The target is a phage tail collar domain-containing protein from Pseudomonadaceae.

Target sequence (residues unprefixed): MSKVLEMWEHMPGVEVVYAVSATPPAGWLLCDGSPLTAGTADNLRDLLIANGNPFGVSGADPLLPDRSGESLPYIIKA

Starting antibody Fv (heavy chain H:, light chain L:, each numbered sequentially): VH: QVQLVQSGAEVKKPGASVKVSCKAFGYIFTFFLIHWVRQAPGQGLEWVGWINPDSGETNYAQKFQGRVTMTRDTSISTAYMELSRLRSDDTAVYYCARSGPTRHRLKIWGQGTMVTVSS VL: DIQMTQSPSSVSASVGDRVTIACRASESIDTALNWYQQRPGKAPQLLIYMASYLASGVPSRFSGSGSGTDFTLTINSLQPEDFATYYCQQEYSLPLTFGGGTKLEIK

Modelled complex:
């Protein structure tokens, strides 16, 4: 468990199903399609920009994936 | 499959109240918001408000403040909208719709409930 | 409250035509603009979110564009199932508000 959690800490952009609640744990964001403004999750933000904003943009801000139509919440490592 | 199923049509007199139900299937009810949107015959869509089924927190459009009450019963995965002091211009189809907890895109819709208010 | 104005209120077109529908917000909403399709007697369905991204299962003949206050929905090569009413909706701030709708009718 400790080794697996350490891996997650270094993997911004990993997306997983989160079955426990609609509130992400610390270090994770809900995949709700929100714009990711500078200063909030810059590791993930920089990664999305570097990869061509695969989930779109709002102005200069990359979007998170939008999984709000699924049966469970999805979270992405910031 | 994720689905919302609403209660049947209602006919009411002015001054009465109506309570419409919206039963959720295929997902964990407390993880998503339920919105209510109405549509008068031949007219556009009008947002009434939302409820967070987890907390019971609500947000109502100002037009409906004081007349609408949104509730839920998590044990049967059902949301409710009650509209009181009905008027003829409350005649509409009332839809429930689901969004995620933080963004307000309405991806899943119920079939609608016709509420007719006539003297 | 953010007012959403759609134009035209109705449009008459033929199968195979290209149709453009406009939506204007009373103040900037960035790209927080969704489009819905409502066929007669049916509930609305999400068509486009964040101004330009197709919802799951939506055909590629639909496209959206715009930011700030001015937005468009374009339907290339109309099909019989596209004759419906289209609504824009802002999700920038509460209360959520919809445009008045654009009815697309067969000519």
């Amino acid at each position: 468990m400790s080794k697996v959690l350490e891996m997650w800490e270094h993997m911004p952009g990993v997306e997983v199903v989160y079955a426990v609640s609609a509130t992400p744990p610390a270090g994770w964001l809900l995949c709700d399609g929100s714009p990711l403004t500078a200063g909030t999750a810059d590791n993930l933000r920089d990664l999305l920009i570097a990869n061509g904003n695969p989930f779109g943009v709002s102005g200069a801000d990359p979007l998170l994936p939008d999984r709000s139509g699924e049966s469970l919440p999805y979270i992405i490592k910031a | 499959q994720v689905q919302l199923v609403q209660s049947g049509a209602e006919v009411k007199k002015p001054g009465a109240s109506v309570k419409v139900s919206c039963k959720a299937f295929g997902y964990i009810f407390t993880f998503f918001l339920i919105h209510w949107v109405r549509q008068a015959p031949g007219q556009g869509l009008e947002w009434v408000g939302w409820i967070n089924p987890d907390s019971g927190e609500t947000n109502y459009a100002q037009k409906f403040q004081g007349r609408v009450t949104m509730t839920r019963d998590t044990s049967i995965s059902t949301a409710y909208m009650e509209l009181s002091r009905l008027r003829s211009d409350d005649t509409a189809v009332y839809y429930c719709a689901r969004s995620g907890p933080t963004r307000h895109r309405l991806k899943i819709w119920g079939q609608g409930t016709m509420v007719t208010v006539s003297s | 409250d953010i007012q959403m104005t759609q134009s035209p209120s109705s449009v008459s077109a033929s199968v195979g035509d290209r149709v453009t529908i406009a939506c204007r917000a009373s103040e900037s909403i960035d790209t927080a603009l969704n489009w819905y399709q409502q066929r007669p007697g049916k509930a609305p369905q999400l068509l486009i979110y964040m101004a330009s991204y197709l919802a799951s299962g939506v055909p590629s003949r639909f496209s959206g564009s715009g930011s700030g206050t001015d937005f468009t929905l374009t339907i290339n090569s109309l099909q019989p199932e596209d004759f419906a009413t289209y609504y824009c909706q802002q999700e920038y701030s509460l209360p959520l508000t919809f445009g008045g709708g654009t009815k697309l009718e067969i000519k």

Every structure and binding outcome here is a computed prediction, and none has been measured in the lab.

Q: What does H:T102→Y do to the starting design?

A: Predicted binding stays about the same. In CDR-H3, threonine hydrogen-bonds to target D32, while tyrosine gives up that bond and rests against target L30. H:F32 also loses touch with S68. The trade appears even, and the starting design remains the running best.

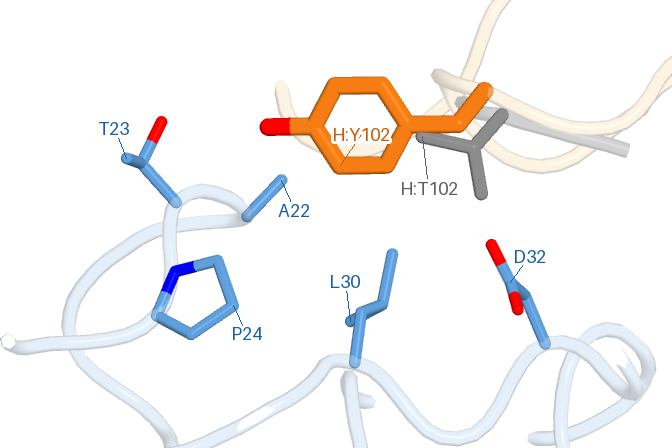
H:T102→Y near target L30 and D32, with the old side chain gray, the new one orange and target residues blue. In every panel, a dashed line is a polar contact in that particular model; only those that persist from model to model count as bonds in the text.

Q: How does L:Y53→V fare?

A: It brings a large predicted gain and becomes the running best. The CDR-L2 tyrosine lies against target G56 and L63 and hydrogen-bonds to the V57 backbone, whereas valine only grazes F55, G56 and L63. Elsewhere, H:K107 gains a bond to the target D66 backbone and L:T31 settles against S58. Perhaps removing the bulky ring lets the rest of the interface seat better.

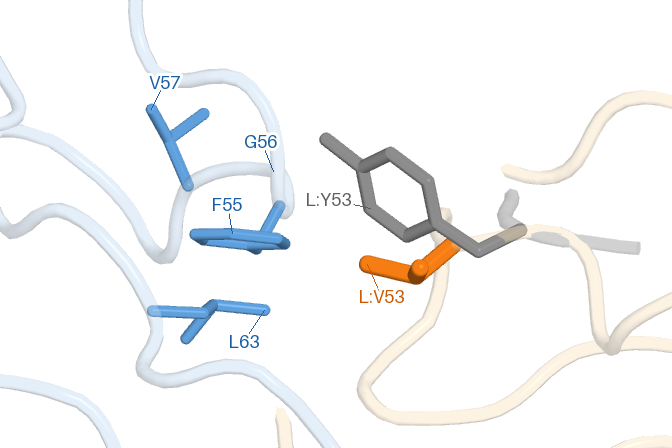
L:Y53→V beside target F55, G56, V57 and L63.

Q: What about H:F32→N/H:R98→H/H:P101→M?

A: This mutant is a far poorer predicted binder, with no reliable bound structure. In the running best, H:F32 touches target S68, S71 and L72, H:R98 bonds to the S68 and E70 backbone, and H:P101 meets A22 and L30. Asparagine lacks the ring, histidine the reach and methionine the rigidity, so any of them could be responsible.

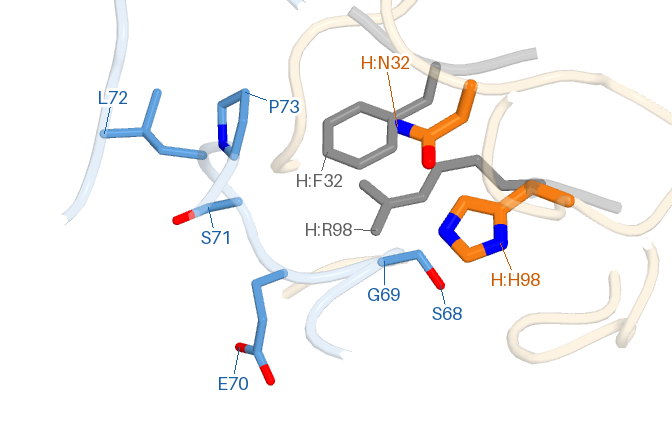
H:F32→N and H:R98→H along target S68 to P73.

Q: What comes of H:F32→Y/L:M50→A/L:V53→Y?

A: The result is a large predicted loss. H:Y32 forms hydrogen bonds to the target E70 and L72 backbone, but L:A50 surrenders most of methionine's contact with P35 and L63. L:Y53 regains its V57 bond, while the extra H:K107 and L:T31 contacts disappear. That reversal is the likeliest cause, given how valine performs alone.

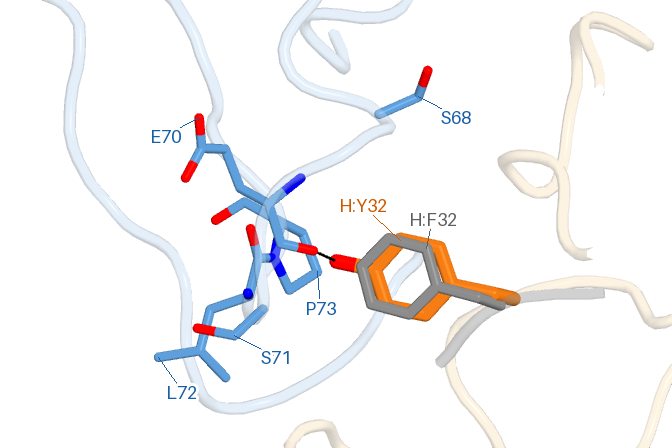
H:F32→Y beside target S68, E70, S71 and L72.

Q: And H:G26→L/H:R105→Q/H:I108→S?

A: Together they are predicted to weaken binding. H:R105 in CDR-H3 forms a salt bridge with target D66 and bonds to the D32 backbone, while neutral glutamine only brushes them. H:F32 also loses S68, and H:K107 its backbone bond. The other two edited positions hardly reach the target, so the missing charge is the main suspect, though it is not tested alone.

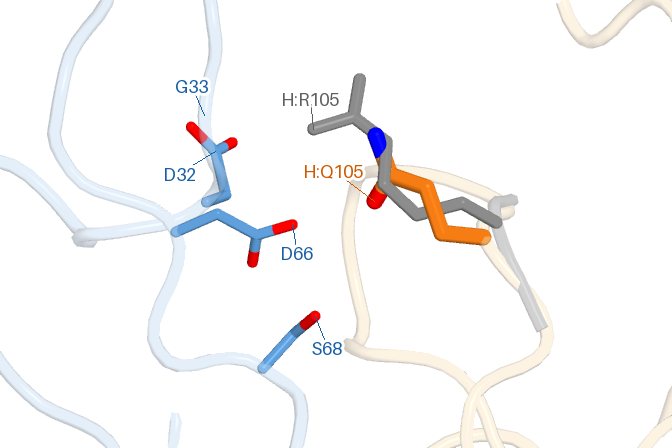
H:R105→Q near target D32, G33, D66 and S68.

Q: What happens with H:L33→F/H:K107→R/L:S52→A?

A: There is no real predicted change, and the edits are not kept. Arginine preserves lysine's salt bridge and backbone bond with target D66 and its contact with G69, and adds S68. Either long, positive side chain seems to serve. Neither H:F33 nor L:A52 holds a steady contact.

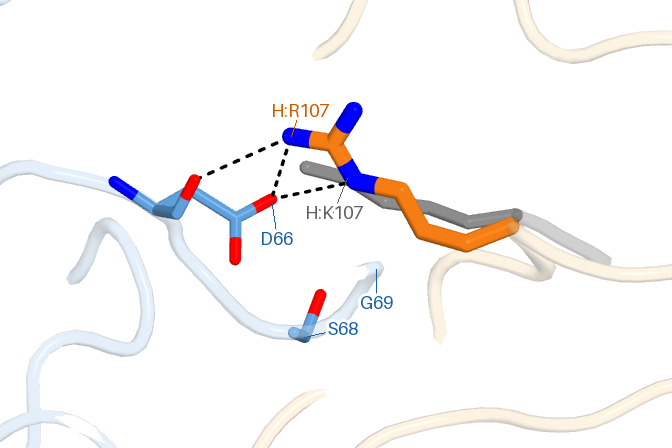
H:K107→R next to target D66, S68 and G69.

Q: How does H:K107→A compare with the running best?

A: It is predicted to weaken binding sharply, and no convincing bound structure emerges. Alanine can neither pair with target D66 nor offer a long chain to lie against G69. Since this is the only edit, the CDR-H3 lysine looks like an anchor.

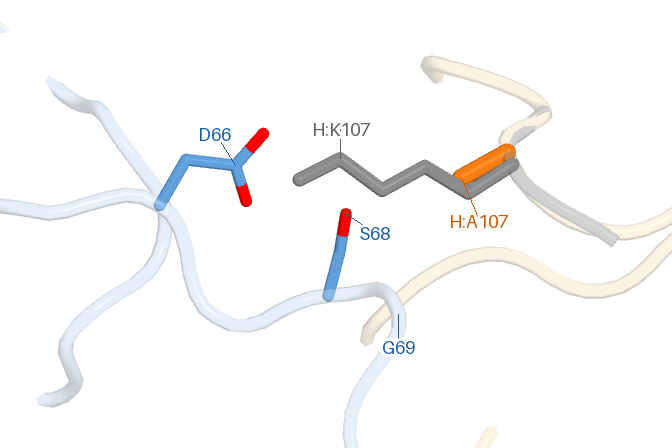
H:K107→A with target D66, S68 and G69.

Q: What is the effect of H:Y27→T?

A: This mutant is a better predicted binder and takes over as the running best. The CDR-H1 tyrosine simply leans on target S71. Threonine keeps that contact and adds a hydrogen bond to the S71 backbone, while neighboring H:I28 gains a backbone-to-backbone bond there. The smaller side chain may let the two loops draw closer.

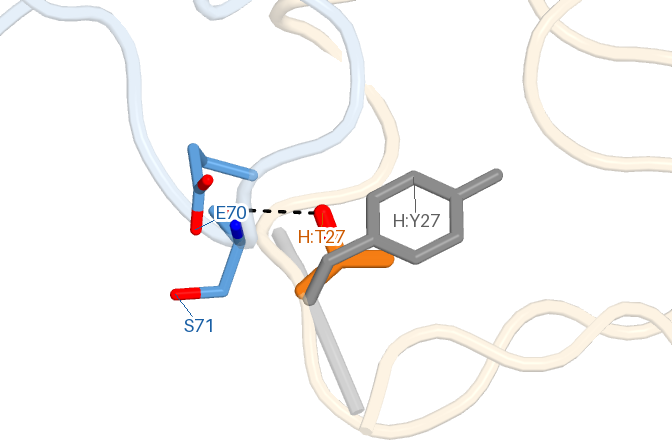
H:Y27→T beside target E70 and S71.

Q: What does H:L33→F do alone?

A: Predicted binding is essentially unchanged, so leucine stays. Neither side chain at this CDR-H1 position makes lasting contact with the target, which probably explains the indifference.

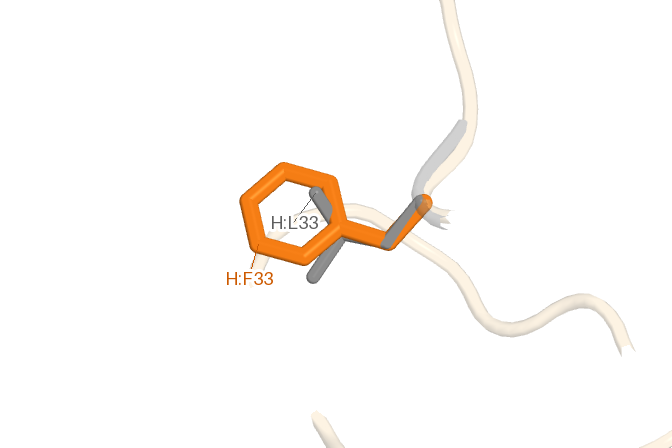
H:L33→F, with no target residue close enough to draw.

Q: How about H:K107→L?

A: It gives a predicted loss. Leucine still lies against target G69 but forms neither the salt bridge nor the backbone bond with D66. H:R105 also loses its bond to G33, though H:P101 picks up A22. The loss is milder than with alanine, suggesting that lysine's hydrocarbon stem and its charge both contribute.

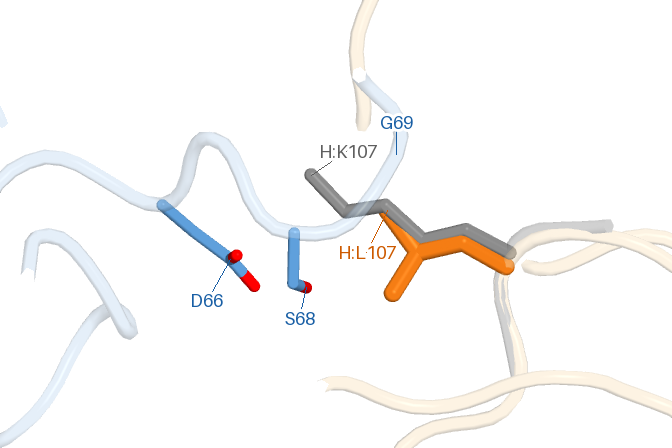
H:K107→L near target D66, S68 and G69.

Q: Where does H:F29→L/L:A32→D/L:S52→A lead?

A: The trio is predicted to strengthen binding, and all three edits enter the running best. The contacts do not explain why. The first two positions, in CDR-H1 and CDR-L1, have no stable target contact before or after, and the third loses a faint touch on V57. Elsewhere, H:I28 and H:R105 lose their bonds to target S71 and G33 respectively, and H:F31 leaves A22. No single edit can take the credit.

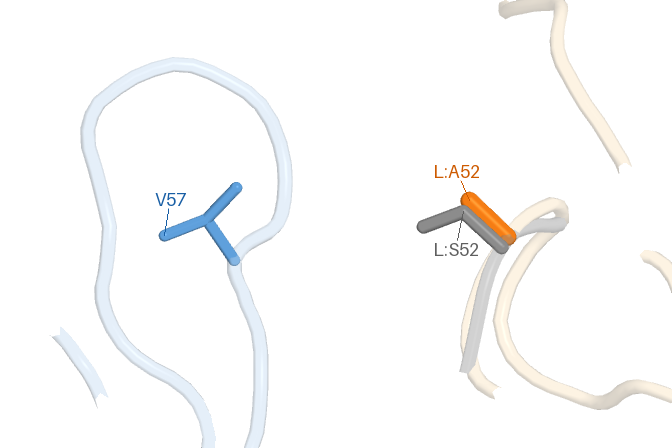
L:S52→A near target V57.

Q: What does L:M50→A do by itself?

A: It makes little predicted difference, and methionine is retained. This CDR-L2 residue sits against target P35 and L63, while alanine scarcely reaches L63. That packing seems dispensable, so it is unlikely to explain the large loss in the earlier mutant that includes this edit.

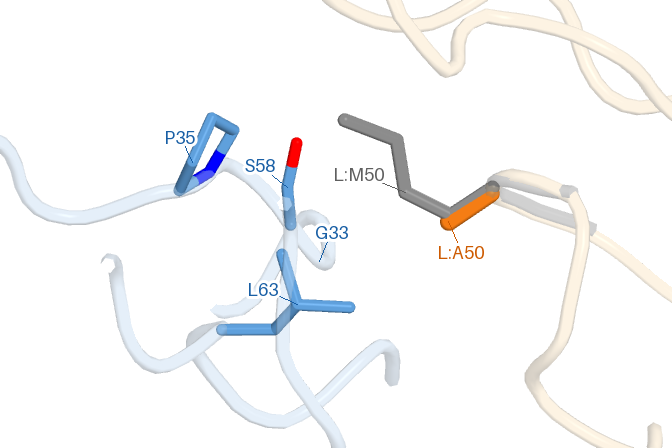
L:M50→A beside target P35 and L63.

Q: How does H:T27→Y/H:T102→R/H:H104→P turn out?

A: It is a poorer predicted binder. Returning to tyrosine costs the hydrogen bond from H:T27 to the target S71 backbone, and both H:I28 and H:F32 come away from L72. Despite its opposite charge, H:R102 only skims target D32, where threonine makes a hydrogen bond. H:H104 has no lasting target contact and neither does its replacement, though proline could reshape CDR-H3. The reversal probably contributes, but the effects cannot be separated.

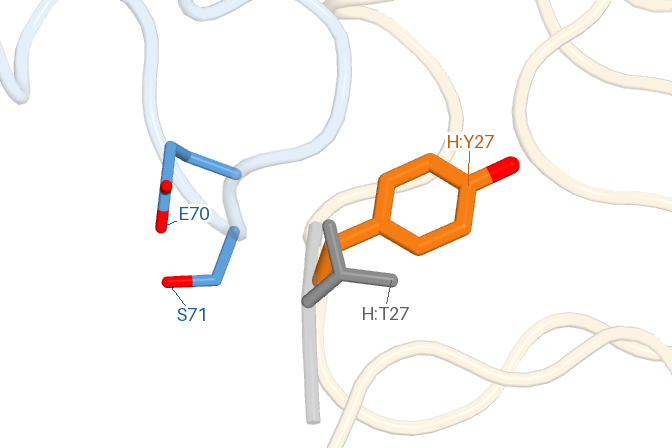
H:T27→Y beside target E70 and S71.

Q: And L:Y49→F?

A: Predicted binding holds level, and the running best stands. Both rings at this framework position rest against target D66, so the tyrosine hydroxyl appears to add little.

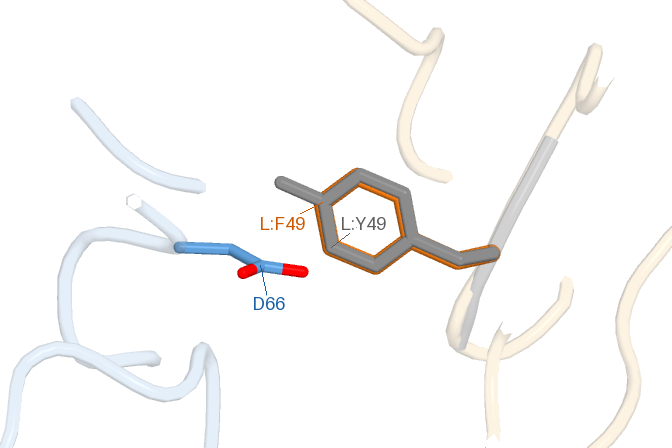
L:Y49→F next to target D66.

Q: What follows from L:T31→Y?

A: The mutant is predicted to bind about as well as the running best, which keeps threonine. At this CDR-L1 position, threonine hydrogen-bonds to target S58, while tyrosine lies along S58 and G59 instead. The broader contact may offset the lost bond.

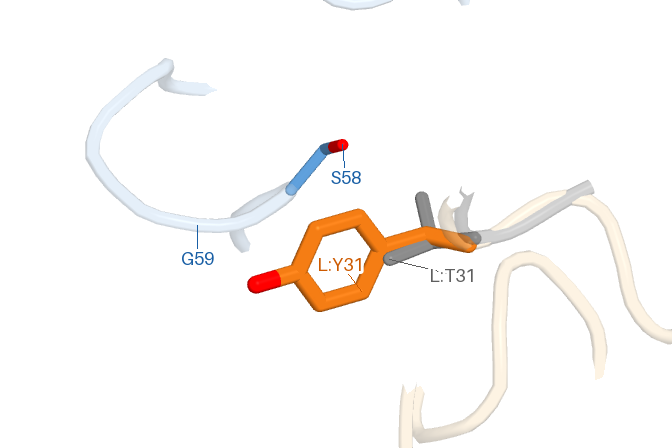
L:T31→Y near target S58 and G59.

Q: What does H:F31→S do?

A: It produces a predicted loss and is not kept. The CDR-H1 phenylalanine spans two target loops, touching A19, V20 and S21 on one and L72 and P73 on the other. Serine holds only P73, although H:P101 gains A22. A small polar side chain seems unable to cover this largely nonpolar patch.

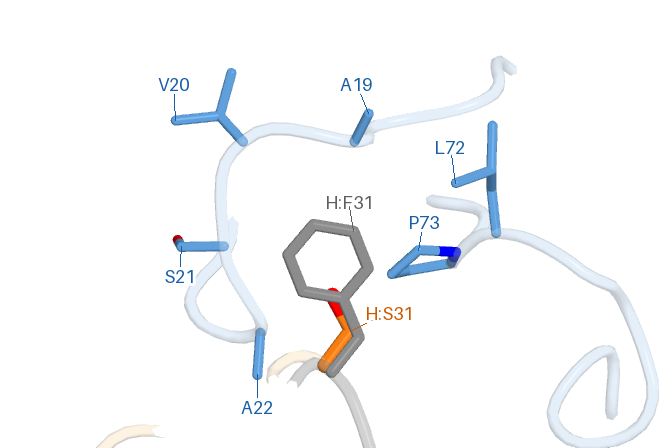
H:F31→S among target A19, V20, S21, A22, L72 and P73.

The best design overall carries H:Y27→T/H:F29→L/L:A32→D/L:S52→A/L:Y53→V. It is a far better predicted binder than the start, and its interface is modelled with confidence.

Final sequence: VH: QVQLVQSGAEVKKPGASVKVSCKAFGTILTFFLIHWVRQAPGQGLEWVGWINPDSGETNYAQKFQGRVTMTRDTSISTAYMELSRLRSDDTAVYYCARSGPTRHRLKIWGQGTMVTVSS VL: DIQMTQSPSSVSASVGDRVTIACRASESIDTDLNWYQQRPGKAPQLLIYMAAVLASGVPSRFSGSGSGTDFTLTINSLQPEDFATYYCQQEYSLPLTFGGGTKLEIK

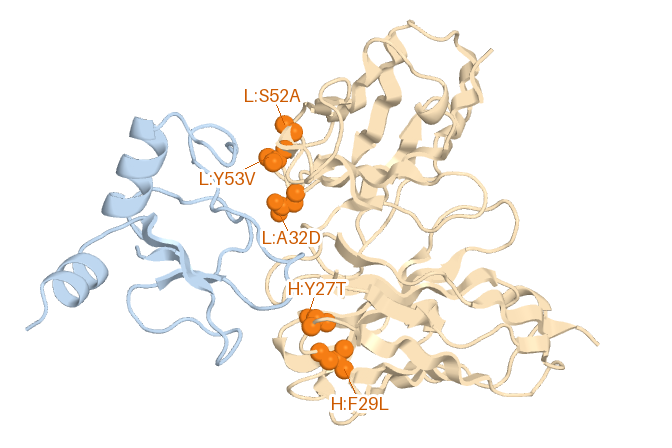
The whole final complex, with the target pale blue, the binder pale orange and the side chains that differ from the start as orange spheres.

Against this target, the predictions favor long, positive side chains in CDR-H3 facing target D66. The clearest case is H:K107, where arginine appears acceptable but leucine and especially alanine are not. H:R105 shares that acidic partner, and H:R98 reaches the S68 and E70 backbone. Both look worth keeping, though each is changed only alongside other edits.

In CDR-H1, they favor a large nonpolar ring at H:F31, covering the patch around target V20, L72 and P73, and probably another at H:F32. Smaller, branched side chains do better at two other sites: H:T27, which bonds to the S71 backbone, and L:V53, beside G56 and L63. The trio H:L29, L:D32 and L:A52 is favored as a set, for reasons that remain unclear.

H:L33, H:T102, L:T31, L:Y49 and L:M50 each tolerate the one edit tested there alone. What the predictions advise against is removing positive charge near target D66, shrinking H:F31 to a small polar residue, or putting a bulky tyrosine in place of H:T27 or L:V53.